# Mutating a minibinder against a bacterial nuclear transport factor 2 family protein

Target, a bacterial nuclear transport factor 2 family protein: MSNKEVAKKYIEFFCSGEIEKLSVLLSPDLFFSGTFFIFHSAKEYLDNLRKNPPEKCNHKIISITENEDSIAIFYEYQKPEKTLPVAQLFKIKNQKIQEVLLVFDGRVLT

Starting binder: SNEALLRRIQREFPEAVAFARRQRAKPSESSAPAIAQLERLRAFIAENLSRFEPNPEQYRKAKEILDDVKIILSLQ

Predicted structure:
Amino acid sequence: MSNKEVAKKYIEFFCSGEIEKLSVLLSPDLFFSGTFFIFHSAKEYLDNLRKNPPEKCNHKIISITENEDSIAIFYEYQKPEKTLPVAQLFKIKNQKIQEVLLVFDGRVLT
Amino acid sequence: SNEALLRRIQREFPEAVAFARRQRAKPSESSAPAIAQLERLRAFIAENLSRFEPNPEQYRKAKEILDDVKIILSLQ
Repeated sequence: MSNKEVAKKYIEFFCSGEIEKLSVLLSPDLFFSGTFFIFHSAKEYLDNLRKNPPEKCNHKIISITENEDSIAIFYEYQKPEKTLPVAQLFKIKNQKIQEVLLVFDGRVLT
Repeated sequence: SNEALLRRIQREFPEAVAFARRQRAKPSESSAPAIAQLERLRAFIAENLSRFEPNPEQYRKAKEILDDVKIILSLQ
């Protein structure tokens, strides 16, 4: 399975709420750099995700760009009340996600 | 009043408000306190949502904040 396919499956499983399938794609040493939170392991990331599970939603891939060590995916996170553009940069090794940078417009409470 | 409740949210949850306005966590910071603050904010808004029903505009804004906090906690 290509690095691009691993990254696309992560988004699919996240949006479908299939957290245990998503967990198979993660390196134990995952470094997750989110817009609001940072997690220093897959366990830390998954513990939070299980406590605050995503609501099932649709998604639409806008663009995938790949270089030697990174995959960047721009996609829409589609909820009934709002569609949110999200950018994720993945570093993948041996079919396991090692690093994530997640960016979205999180402006609230203004 | 609804304005008083919104001011209370800003006063009681300053770290959650600060995180909701940031676009990037700092690498050296623990996320656990901010996650807990946002979980408390989500609970507070959810428990008090009916207090905004008499004012449809305030109700919609409170529900929007609740939905956005849920997105932040899951999408991260």

All structures and mutation effects were predicted by computation, not measured.

## Helices 1 and 2 and the target's aromatic loop

The binder mutations F19W and R24K were predicted to improve binding greatly, and this mutant became the reference. Lys24 kept Arg24's hydrogen bond to target Ser33, traded a backbone bond with Thr35 for a bond to the Gly34 backbone, and packed against target Thr35, Phe36 and Ile38. Trp19 made no lasting contact, but binder Val17 and Arg21 now reached target Phe36. Broader coverage of this loop probably helped.

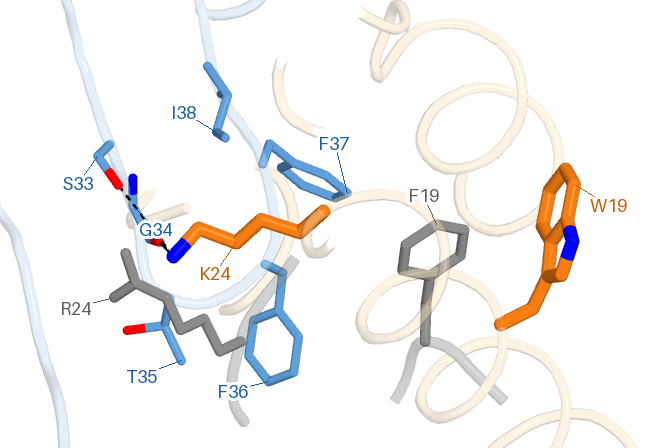
R24K and F19W near target Ser33 to Ile38, with the old binder overlaid on the new pose, old side chains gray, new ones orange and target residues blue. These views use one predicted model apiece and draw its polar contacts as dashes; some don't hold up in repeat predictions, and the text doesn't count them.

E39R, R42A and L75F were predicted to be strongly deleterious and were dropped. In the reference, binder Glu39 and Arg42 hydrogen-bonded to target Asn52, while Leu75 lay against target Phe14, Leu102 and Phe104. The mutant could not be placed reliably, so lost polar bonds and crowding by the larger ring remained only possible causes.

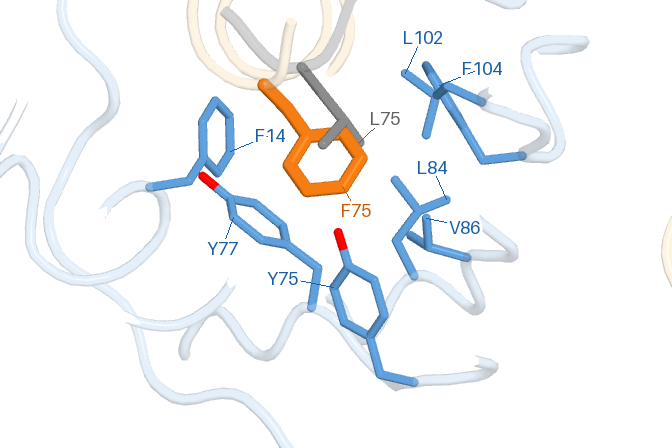
L75F among target Phe14, Tyr77, Leu102, Phe104 and their neighbours.

R21L with I72V was predicted to be neutral, leaving the reference unchanged. Leu21 rested on target Phe36 as arginine had. Val72 retained target Phe36 and Phe37 but lost Leu109, suggesting that a smaller branched hydrophobe could suffice.

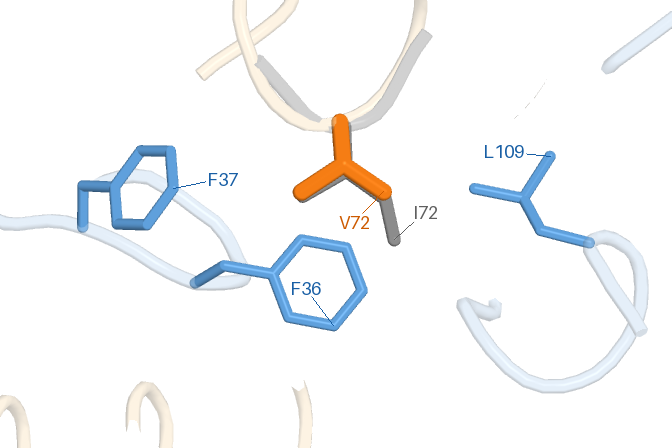
I72V beside target Phe36, Phe37 and Leu109.

The K24L, I35V mutant was a comparable predicted binder and was not kept. Leu24 gave up the hydrogen bonds to target Ser33 and Gly34 but covered Phe36, Phe37 and Ile38, so nonpolar packing may have compensated. Val35 lost target Asn48 while still touching Phe37 and Phe39.

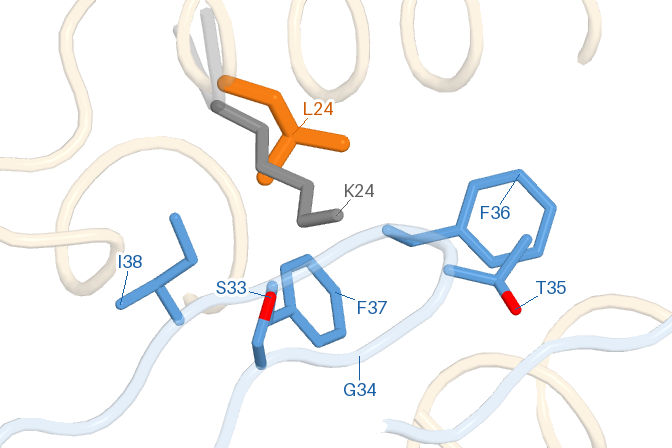
K24L alongside target Ser33 to Ile38.

W19F, K24R and E47R were predicted to destabilize the complex severely and were discarded. Arg24 made only a backbone hydrogen bond to target Thr35 in place of lysine's wider contacts, and binder Val17 and Arg21 left target Phe36. Position 47 had no steady contact before or after. Undoing the earlier coverage of the loop was a plausible cause, though an indirect effect of E47R could not be excluded.

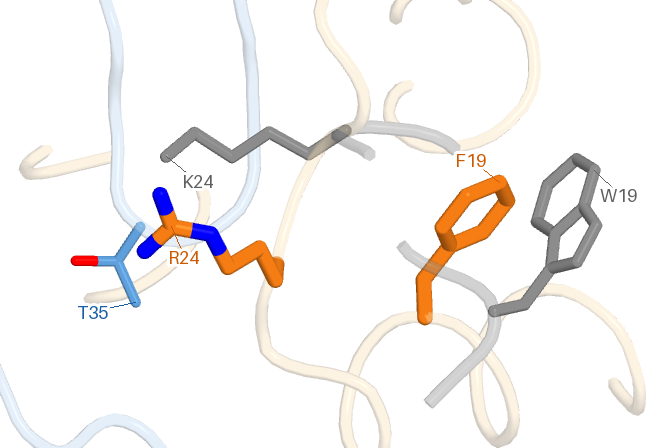
K24R and W19F with target Thr35, the old binder superposed on the new pose.

## Helix 3, the binder's tail and neighbouring contacts

L73I with L75Q gave a much poorer predicted binder, which was set aside. Leu73 had contacted target Phe37 and Asn52, and Leu75 had occupied the hydrophobic patch around target Phe14. No dependable binding mode emerged, but burying a polar amide there, or adding β-branching to the helix, could have been costly.

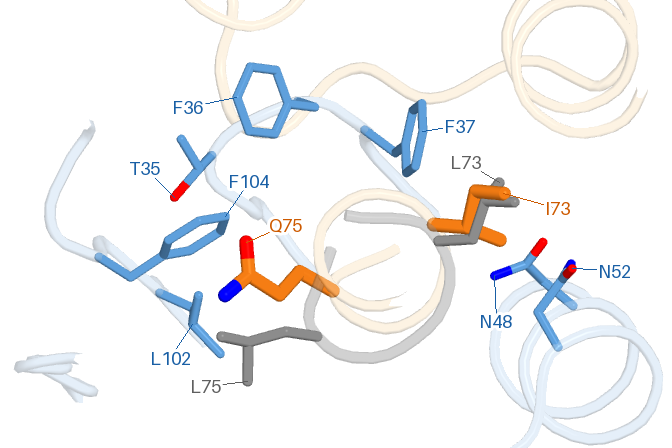
L75Q and L73I overlaid on the reference pose near target Phe37, Asn52, Leu102 and Phe104.

Together, I35H, E39W and Q76R were predicted to impair binding greatly, and the reference stood. The mutant's position was uncertain. The mutations put at risk Ile35's packing on target Phe37 and Phe39, Glu39's hydrogen bond to target Asn52, and Gln76's fit against target Phe37, Phe39 and Tyr45.

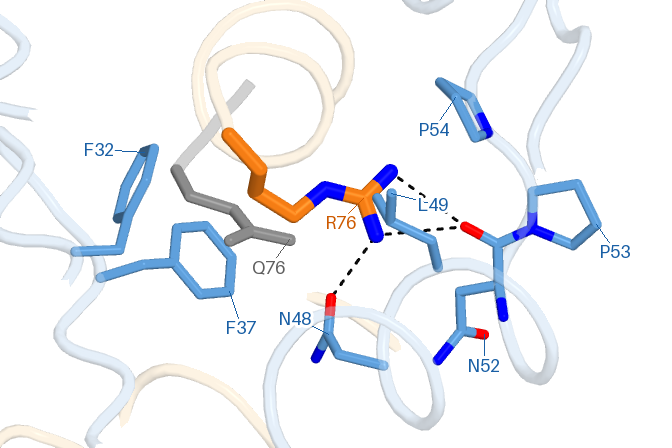
Q76R near target Phe32, Phe37, Leu49 and Asn52.

F13N, I71L and I72L were predicted to be highly deleterious and were not retained. Binder Phe13 and Ile72 had both touched target Leu109, and Ile71 had touched target Leu84. Without a trustworthy model of the complex, loss of the aromatic ring could not be weighed against the reshaping of helix 3's side chains.

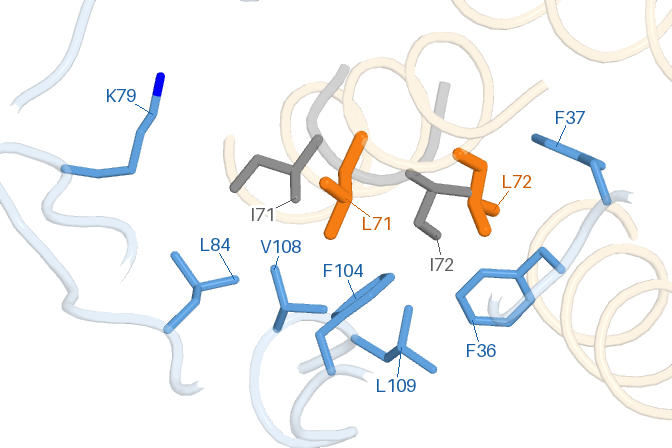
I72L and I71L placed on the reference pose beside target Phe36, Phe37, Leu84 and Leu109.

## The target's C-terminal end and flanking loops

K24R with D68N was predicted to stabilize the complex, and both were carried forward. Asn68 exchanged aspartate's salt bridge with target Lys82 for a hydrogen bond to the Leu109 backbone; an amide can donate such a bond, unlike a carboxylate. Binder Phe13 and Val17 gained target Thr110. Arg24 this time preserved the bonds to target Ser33 and Gly34 and lay across Phe36 to Ile38, so its fit apparently depended on the surrounding sequence.

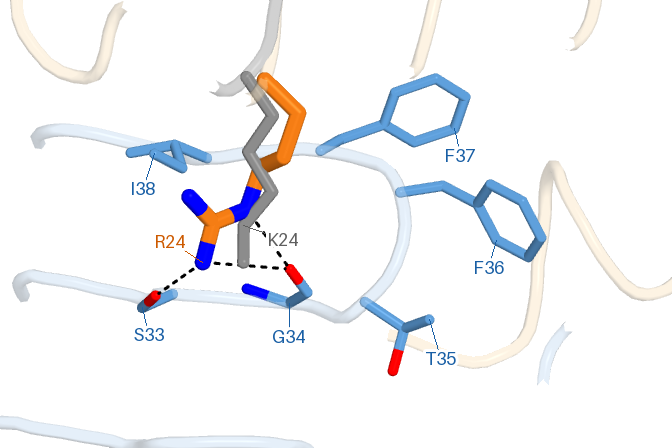
K24R against target Ser33 to Ile38.

The R24E, I71V mutant was a poorer predicted binder and was dropped. Glu24 held none of arginine's contacts, perhaps because its short, acidic side chain could neither donate hydrogen bonds nor pack like leucine. Val71 kept target Leu109 but lost Lys79, which may also have contributed.

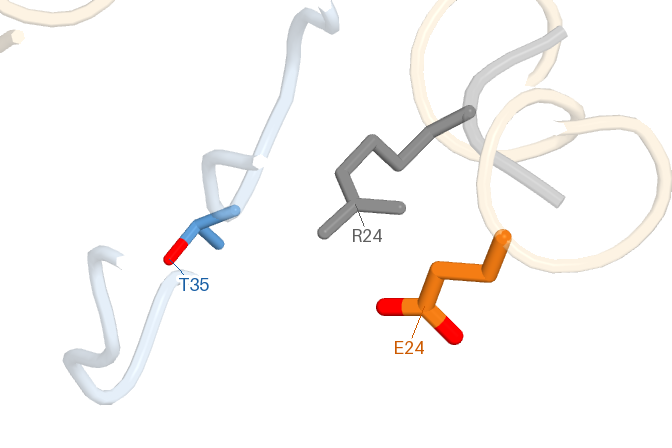
R24E with target Thr35, the old binder overlaid on the new pose.

I35A, D67E and N68H were predicted to destabilize the complex greatly and were rejected. The binder found no well-defined placement. Alanine would offer target Phe37 and Phe39 less surface than Ile35, histidine might not reproduce Asn68's bond to target Leu109, and Glu67 retained a negative charge that had sat near target Glu81.

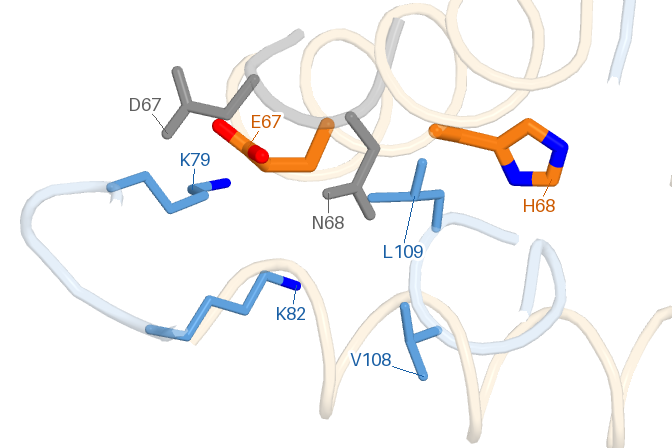
N68H and D67E superposed on the reference pose near target Lys79, Lys82, Val108 and Leu109.

P27G and S74A left predicted binding essentially unchanged and were not adopted. Gly27 lost proline's backbone hydrogen bond to target His40, while Ala74 sat against target Pro54 as serine had. Neither that bond nor the hydroxyl seemed essential, although binder Val17 and Arg21 regained target Phe36 and may have offset a loss.

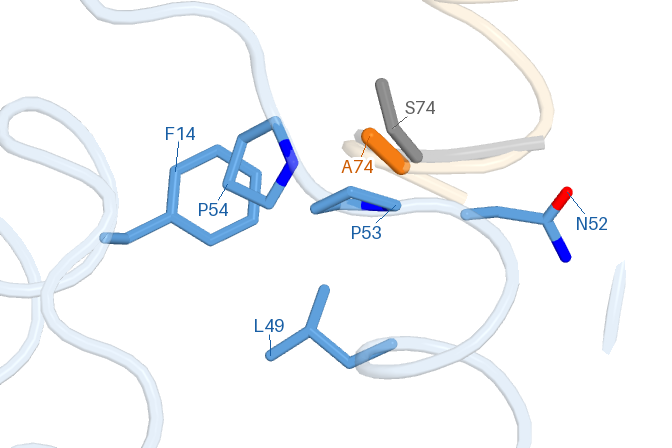
S74A near target Phe14, Leu49 and Asn52 to Pro54.

Combining F13N and A20Y was predicted to impair binding severely, so the reference remained. Phe13 had covered target Leu109 and Thr110, and Ala20 had just grazed target Phe36 and Phe37. The mutant's orientation was unresolved, but tyrosine may have lacked room. Both mutants containing F13N fared badly, implicating it without isolating it.

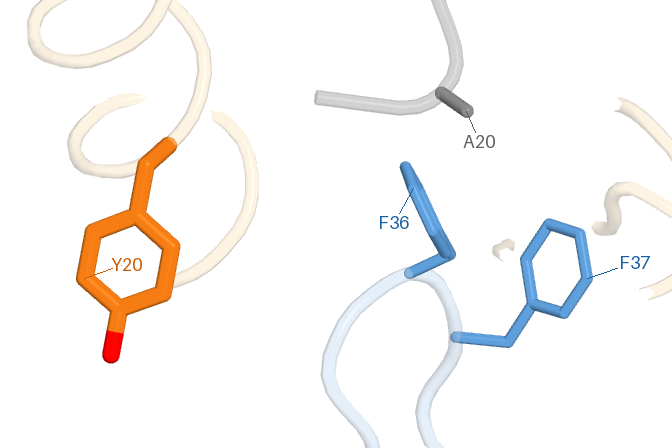
A20Y laid onto the reference pose beside target Phe36 and Phe37.

## The aromatic core and its polar rim

D67E, I72K and Q76W produced a far poorer predicted binder and were discarded. Lys72 kept target Phe36 and Leu109 but lost Phe37, as did binder Leu73. The acid at binder position 67 now neighboured target Glu55 instead of Glu81. Trp76 added packing on target Asn48 and Leu49 but lost backbone bonds to Tyr10 and Tyr45. Placing lysine's charge among hydrophobic residues was one likely cost.

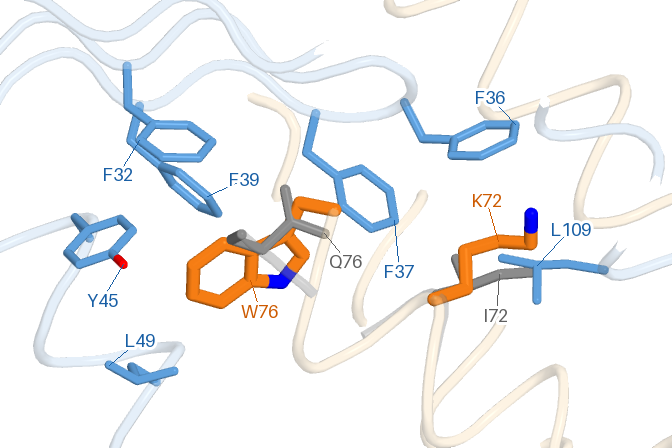
Q76W and I72K among target Phe32, Phe36, Phe37, Phe39, Tyr45, Leu49 and Leu109.

W19F, R22E and R42K were predicted to be beneficial, and this mutant became the reference. Lys42 hydrogen-bonded to target Asn52 just as arginine had, and binder positions 19 and 22 had no persistent target contact in either design. The contacts did not explain the gain.

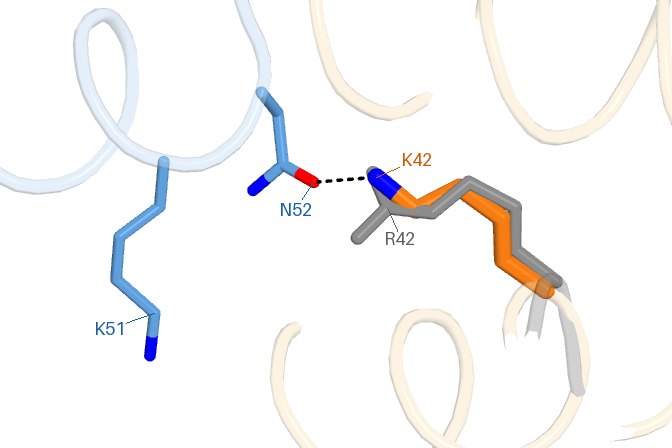
R42K beside target Lys51 and Asn52.

R21E with P27G was predicted to be neutral and was not kept. Arg21 had only brushed the target, whereas Glu21 packed against target Phe36. Gly27 again lost the bond to target His40, but the backbone of binder Glu29 took it up, possibly compensating.

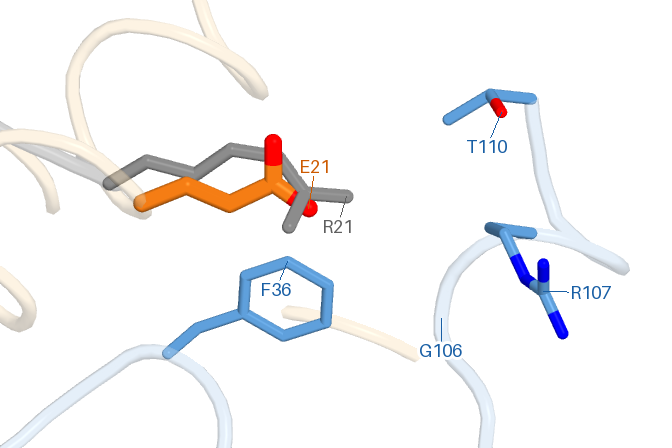
R21E near target Phe36, Gly106, Arg107 and Thr110.

R21E with I72E was predicted to impair binding and was dropped. Glu21 again met target Phe36, while Glu72 lost isoleucine's contacts with target Phe37 and Leu109. Binder Gln76 also lost its backbone bonds to target Tyr10 and Tyr45. Since R21E had been tolerated alongside P27G, charge at position 72 was the likelier cause, consistent with the valine and lysine mutants.

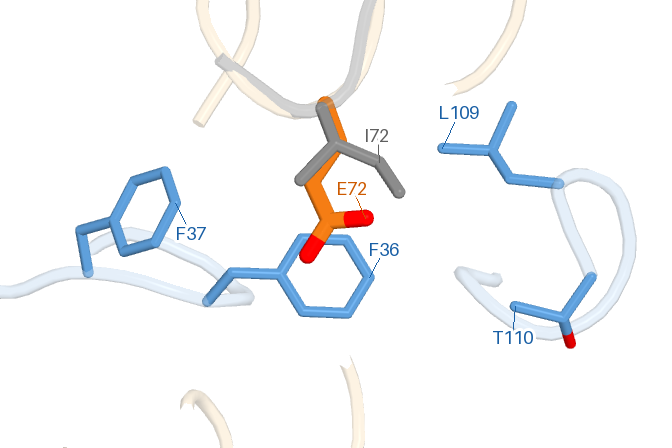
I72E beside target Phe36, Phe37, Leu109 and Thr110.

## The whole interface

The best design came from the W19F, R22E, R42K mutant and was a far better predicted binder than the start, with a confidently modelled interface. Positions 19 and 24 had reverted, leaving R22E, R42K and D68N as its net mutations.

Final binder: SNEALLRRIQREFPEAVAFAREQRAKPSESSAPAIAQLERLKAFIAENLSRFEPNPEQYRKAKEILDNVKIILSLQ

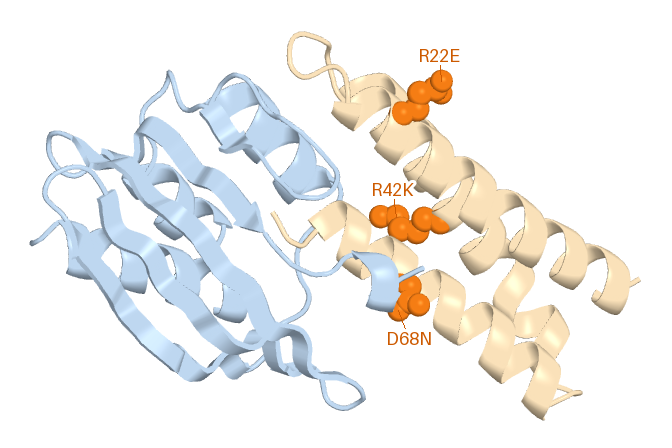
The final complex, with the target pale blue, the binder pale orange and side chains that differ from the start as orange spheres.

The predictions favored aliphatic side chains at binder positions 35, 38, 72 and 73 around target Phe37 and its aromatic neighbours, with valine tolerated at 35 and 72. They also favored keeping Leu75 against target Phe14 and Phe104, Gln76 against target Phe39 and Tyr45, and Phe13 over target Leu109 and Thr110.

Around this core, the preferred binder offered hydrogen bonds from Asn68 to the target's Leu109 backbone, and from Glu39 and a basic residue 42 to target Asn52. Binder position 24 suited a side chain able to lie along target Phe36 to Ile38: arginine, lysine or leucine, depending on context.

Disfavored mutants carried charge at binder position 72, glutamate at 24, polar residues at 13, 35 or 75, alanine at 35, or larger side chains at 20, 39, 68, 75 or 76. Every mutation was made alongside others, so these single-position preferences remained inferences.